Researcher: The target is a putative glutathione-dependent formaldehyde-activating enzyme from Vibrio, possibly one domain of it, and the binder is a nanobody. Residues are numbered sequentially along each chain.
Target sequence: MHSPINIKCLCGLVTLQLTHLPERFSVCHCSSCQTWNGGPTMMAPCGENVVVLGKEHVKEYRSSEWARRAFCKECGSHMYSRFVNTGTFNIPAGHFASFAQMTMETQYFIDRKPGYYSFEDESETLTSEEVFALFTQSS
Starting nanobody: EVQLVESGGGVVQPGGSLRLSCVASRIKKTIKAMAWYRQTPGNQRDWLATIPSYDLTIYADSVKGRFTVSRDNAKNTVYLQMNSLRPEDTALYYCRDNRRGYWGQGTLVTVSS

The predicted pose of the binder on its target:
Amino acid sequence: MHSPINIKCLCGLVTLQLTHLPERFSVCHCSSCQTWNGGPTMMAPCGENVVVLGKEHVKEYRSSEWARRAFCKECGSHMYSRFVNTGTFNIPAGHFASFAQMTMETQYFIDRKPGYYSFEDESETLTSEEVFALFTQSS
Amino acid sequence: EVQLVESGGGVVQPGGSLRLSCVASRIKKTIKAMAWYRQTPGNQRDWLATIPSYDLTIYADSVKGRFTVSRDNAKNTVYLQMNSLRPEDTALYYCRDNRRGYWGQGTLVTVSS
């Protein structure tokens, strides 16, 4: 499947265009994600080749030294995040629910996950210490 | 439920080496990320290293360059190769199944002259 894919916010004013569907997503249980989403963030890496249409309706919030979170300022839909160092788009996996079959790859910050939910999917799980070590070792 | 058994602990002189093993049993499917920890009396367990099933291994700064984690999926076993051992490496060593939070019983390593 190489046809363009259009991902829209709830109100339709922001569109993300992609050329490839993601095959995997990861889950973040950290407190920032819980606060931002009201639950864990499920994010699919979509590379650098993402076109943002309706940029005038997008607000980016720098949530940390490493990440920017972007949402439609008219309807609040979370559209993507980007790591500052890579420029890669990470798109909430829910935007692909009708398009893609995806596998849960890794759960980050498993030690910070609230006790009231769990995923049955087989995935890698990393604690906070492991996540921080991973990102400092990957250069 | 997964059961984890550590082995290979013992007494070794400073500068020496040991290889620890962690055998996992009662596994339904492929072992996912497995980790090594150590604990001295009165202290929390300290994370040392993690080996995910597909990704690069990860080490705590305190042991990077001295310890190496590997796995043998055919034997459901994870290894910790410990080199250049120091007296401060004396501890009870545990493996852990990160997904389920299970711990082994531990294996004692003593580094002394």
How does the starting design sit on the target?

Modeller: No placement of it can be trusted, so its contacts can't be described. Everything here, structures and binding effects alike, is computed; none of it has been measured.

Researcher: Is binding to the target preserved, improved, or reduced following K32->S + A35->G in CDR1 and Y54->M in CDR2?

Modeller: Reduced, by prediction. Neither the parent sequence nor this mutant has a reliable pose, so no contacts explain the drop. The parent sequence stays.

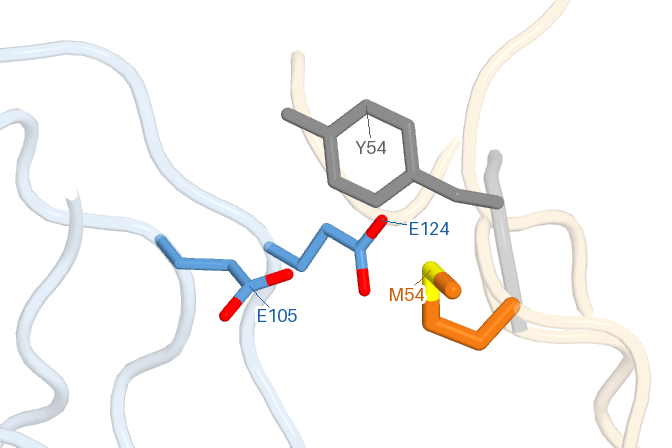
Close-up of Y54->M near target residues E105 and E124, with the old side chain gray, the new one orange and the target's residues blue. These views use one predicted model apiece and draw its polar contacts as dashes; the text counts only contacts that most of the models share.

Researcher: What is the expected binding outcome of K29->P, also in CDR1?

Modeller: Probably diminished binding. Again there is no dependable pose before or after, so the cause stays open. The substitution is dropped.

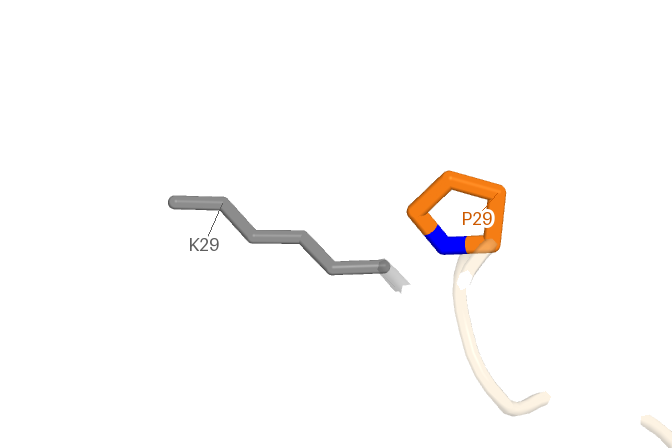
Close-up of K29->P, with the old binder laid onto the new pose and no target residue close enough to be drawn.

Researcher: How is the thermodynamic favourability of binding affected by A33->T in CDR1?

Modeller: It goes up, by a large predicted margin, and T33 joins the parent sequence. The pose is now clear enough to read. T33's side chain hydrogen-bonds to target E124 and to the backbone of T125, and rests against T125; its own backbone also hydrogen-bonds to E124. Threonine's hydroxyl, which alanine lacks, probably matters here.

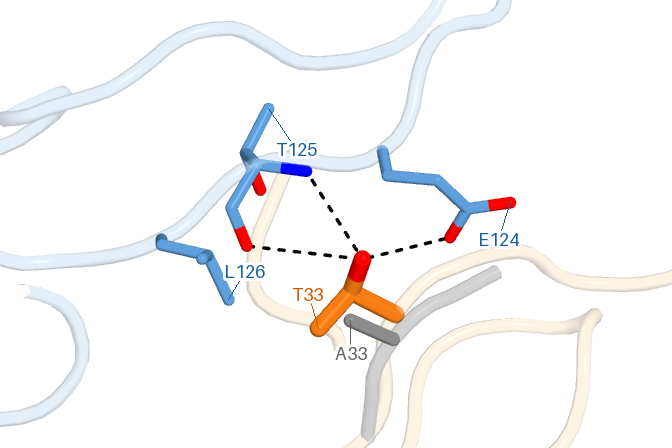
Close-up of A33->T beside target residues E124, T125 and L126.

Researcher: I need a binder at least as good as the parent sequence. Does the A35->R + T50->N + R99->H mutant, with one substitution in each CDR, clear that bar?

Modeller: No, it is predicted to fall short. R35 gains a salt bridge with target E130 and hydrogen bonds to T125. But N50 loses T50's hydrogen bond to E130, and H99 gives up R99's salt bridge with E122 and its hydrogen bonds along F119, E120 and D121, touching I110 and D111 instead. The new contacts apparently don't repay the lost ones, though which substitution costs most is unclear. The parent sequence is kept.

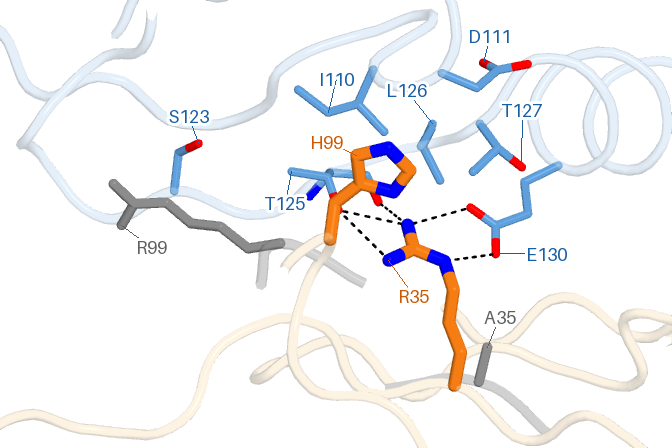
Close-up of R99->H and A35->R around target residues I110, D111, T125 and E130.

Researcher: Is binding preserved, improved, or reduced following S53->N + L56->I in CDR2 and R99->Y in CDR3?

Modeller: Reduced, and heavily, in the model. S53's two hydrogen bonds to target E124 vanish, and residue 56 shifts from L134 to Q137 and S138. Y99 lies against E122, S123 and E124, but an uncharged tyrosine can't replace arginine's salt bridge with E122, which may be part of the loss. All three are discarded.

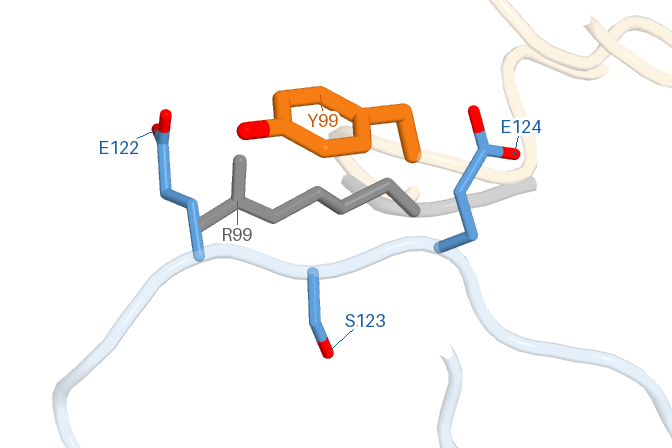
Close-up of R99->Y by target residues E122, S123 and E124, with the old binder laid onto the new pose.

Researcher: What is the expected binding outcome of R100->K alone, in CDR3?

Modeller: Probably much diminished binding. R100's salt bridge with target E122 disappears, and K100 finds no lasting partner. T33 also loses its contacts with T125. Both side chains are positive, so charge alone doesn't explain the result. R100 stays for now.

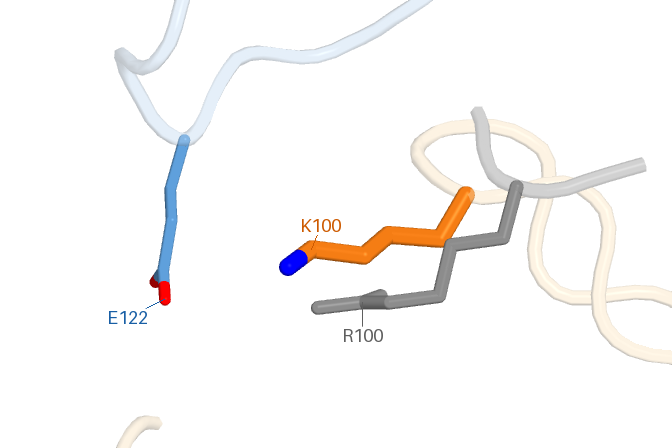
Close-up of R100->K near target residue E122.

Researcher: How is the thermodynamic favourability of binding affected by L56->P in CDR2?

Modeller: It goes down sharply, according to the prediction. In the parent sequence L56 nestles against target L134; with P56 the pose can no longer be trusted. Losing leucine's larger greasy side chain is a likely contributor. L56 remains.

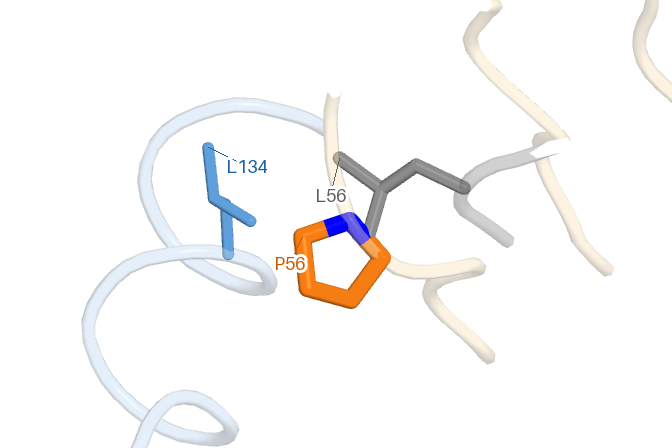
Close-up of L56->P beside target residue L134.

Researcher: Does the T30->G + R99->K + R100->K + G101->K mutant, changed in CDR1 and CDR3, at least match the parent sequence?

Modeller: Yes, and it is predicted to surpass it, so all four carry forward. K99 drops every contact R99 had, yet K100 now forms a salt bridge with target E130 and lies against I110, T125 and T127. N98 gains hydrogen bonds to S123 and T125 while losing one to E130. G30 and K101 touch nothing steadily, as before. K100's positive charge beside acidic E130 plausibly helps, but the four can't be separated.

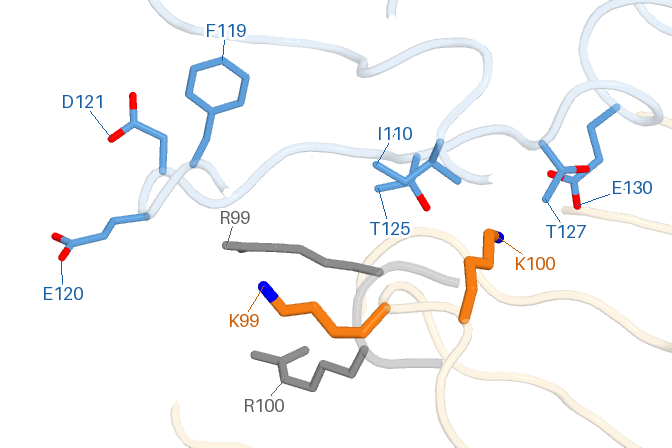
Close-up of R99->K and R100->K among target residues I110, E120, T125 and E130.

Researcher: Is binding preserved, improved, or reduced following K32->R + A35->V in CDR1 and S53->R + Y54->V in CDR2?

Modeller: Reduced, by a large predicted margin, with no trustworthy pose left. Before, K32 lay along target E122 and E124, S53 hydrogen-bonded to E124, and Y54 touched E124 and hydrogen-bonded to T106. Valine has no hydroxyl to replace tyrosine's, one plausible cost among four. None is kept.

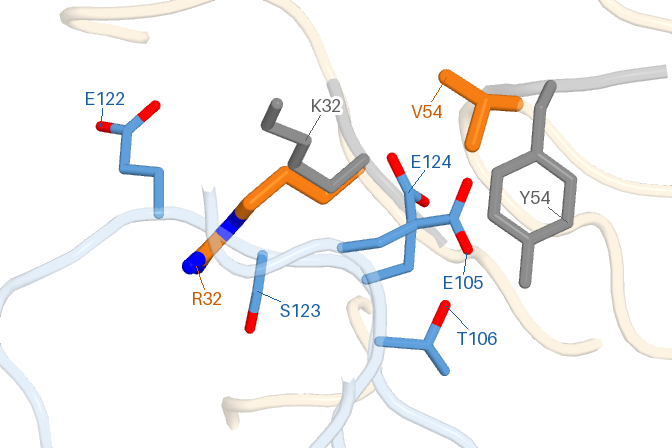
Close-up of K32->R and Y54->V near target residues T106, E122 and E124, with the mutant laid onto the earlier pose.

Researcher: What is the expected binding outcome of K29->R + S53->A + N98->K, one in each CDR?

Modeller: Probably far weaker binding, again without a reliable pose. K29 had rested on target E122, S53 had bonded to E124, and N98 had held S123 and T125 through hydrogen bonds. Alanine lacks serine's hydroxyl and lysine lacks asparagine's amide, so lost polar contacts are a reasonable suspicion. The parent sequence is unchanged.

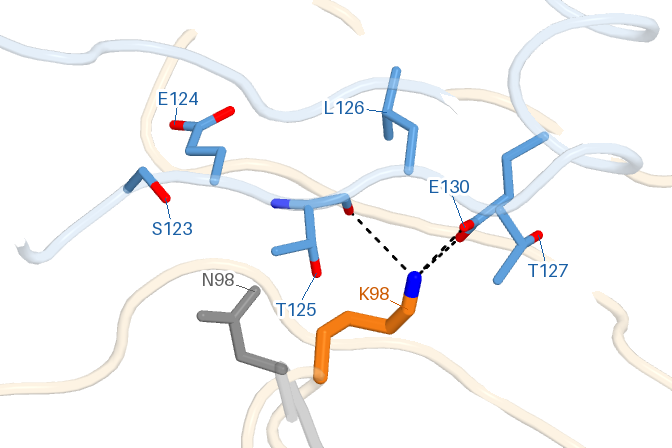
Close-up of N98->K around target residues S123, T125 and E130.

Researcher: How is the thermodynamic favourability of binding affected by P52->A + Y54->R + I58->N, all in CDR2?

Modeller: It is predicted to fall steeply, and the pose is lost. P52 and Y54 had both leaned on target E124, while I58 sat against L126, A133 and L134. Polar asparagine is probably a poor match for that greasy patch, though the blame can't be divided. All three are rejected.

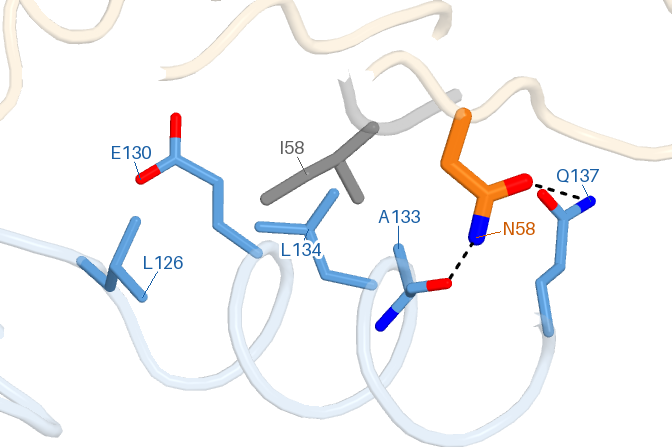
Close-up of I58->N by target residues L126, A133 and L134.

Researcher: Does the T33->Y + A35->P + T50->N mutant, changed in CDR1 and CDR2, hold up against the parent sequence?

Modeller: No, it falls far short in the predictions, with no dependable pose. T33 had hydrogen-bonded to target E124 and T125, and T50 to E130. A35 had made only glancing contact with E130. Tyrosine's bulk may not fit where threonine did. The parent sequence stands.

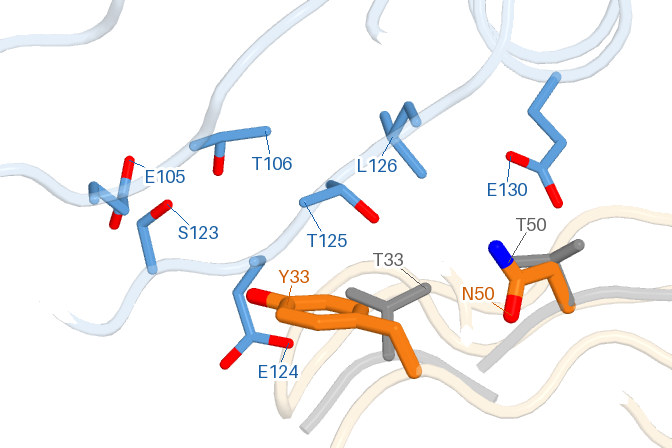
Close-up of T33->Y and T50->N near target residues E124, T125 and E130, with the mutant laid onto the earlier pose.

Researcher: Is binding preserved, improved, or reduced following S53->R + Y54->I + Y59->D in CDR2 and N98->Q in CDR3?

Modeller: Reduced, and severely, by prediction; the pose is gone. S53 and Y54 had met target E124, N98 had bonded to S123 and T125, and Y59 had only grazed A133 and Q137. D59 adds negative charge near an acidic surface, a possible penalty. Nothing carries over.

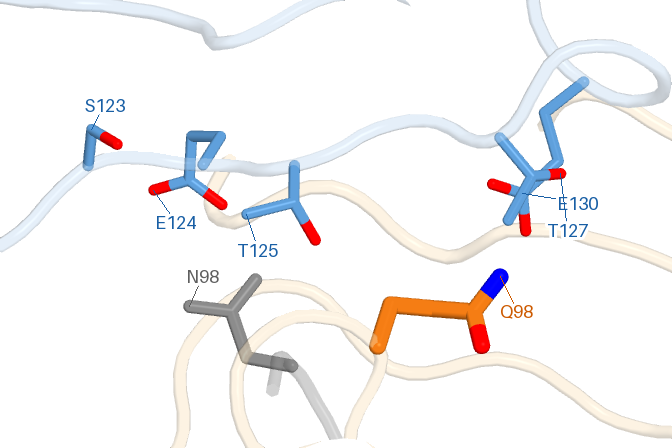
Close-up of N98->Q around target residues S123, T125 and E130, with the mutant laid onto the earlier pose.

Researcher: What is the expected binding outcome of P52->L + D55->G in CDR2 and K100->R in CDR3?

Modeller: Probably improved binding, and all three enter the parent sequence. L52 keeps the contact with target E124. R100 loses K100's salt bridge and its neighbours, while N98 regains a hydrogen bond to E130 and T33 now also lies against E124. Residue 55 touches nothing steadily either way, but removing its negative charge near so many glutamates may help.

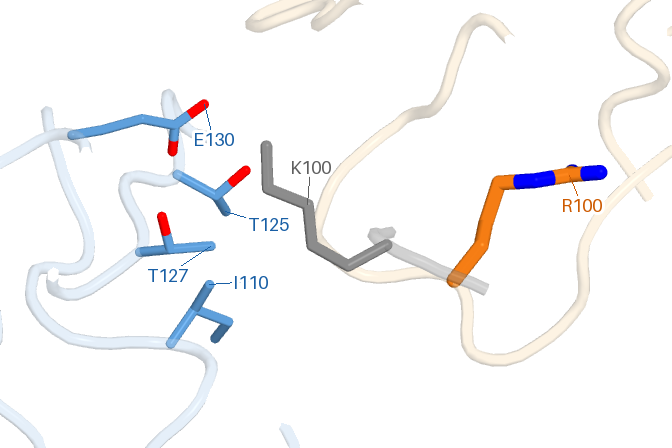
Close-up of K100->R near target residues I110, T125, T127 and E130.

Researcher: How is the thermodynamic favourability of binding affected by A35->L + I58->L + N98->Q, one in each CDR?

Modeller: It goes down a long way, in the model. L35 still only brushes target E130. L58 keeps L134 but trades A133 for E130. Q98 bonds to S123's backbone, losing N98's hydrogen bonds to T125 and E130, and T33 no longer rests on E124 or T125. Glutamine's extra length may spoil the fit. The parent sequence is retained.

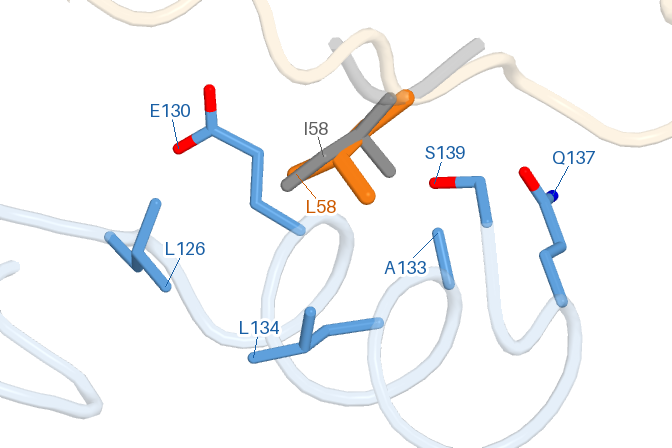
Close-up of I58->L beside target residues E130, A133 and L134.

Researcher: Which sequence is best overall, then?

Modeller: The one carrying L52, G55 and R100, predicted to bind far better than the start. It also keeps G30, T33, K99 and K101; R100 is the starting residue restored.
Final sequence: EVQLVESGGGVVQPGGSLRLSCVASRIKKGIKTMAWYRQTPGNQRDWLATILSYGLTIYADSVKGRFTVSRDNAKNTVYLQMNSLRPEDTALYYCRDNKRKYWGQGTLVTVSS

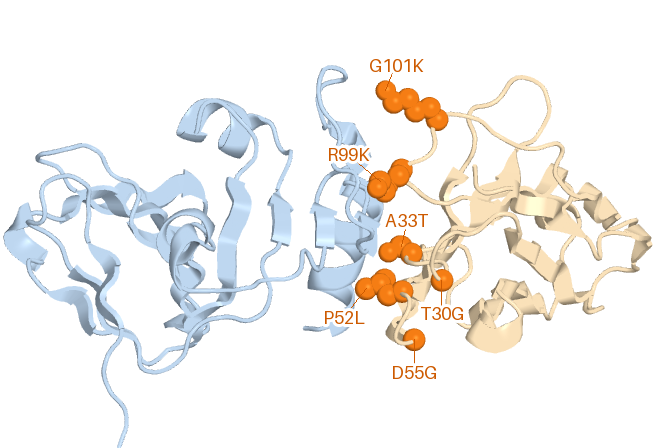
The whole final complex, target pale blue and binder pale orange, with side chains that differ from the start as orange spheres.

Researcher: What does this target want from a binder?

Modeller: The predictions favor small polar side chains facing target E124, T125 and E130: T33, S53, T50 and N98. Only T33's benefit over alanine is isolated; replacements at the other three always failed in company. For the greasy patch at A133 and L134, they favor I58 and L56, with proline at 56 clearly poor. W47, never varied, also covers A133 and E130. Y54 is worth keeping against E124, since M, V, R and I all came in losing mutants.

Positive charge suits this glutamate-rich surface, as with K29 and K32 near E122, but placement matters: R100->K alone hurts, yet it appears in a winning group. K99 works in the final design, whereas H and Y at 99 came in losing groups. Avoid enlarging A35, and be wary of adding acidic residues, though that last caution rests only on grouped substitutions.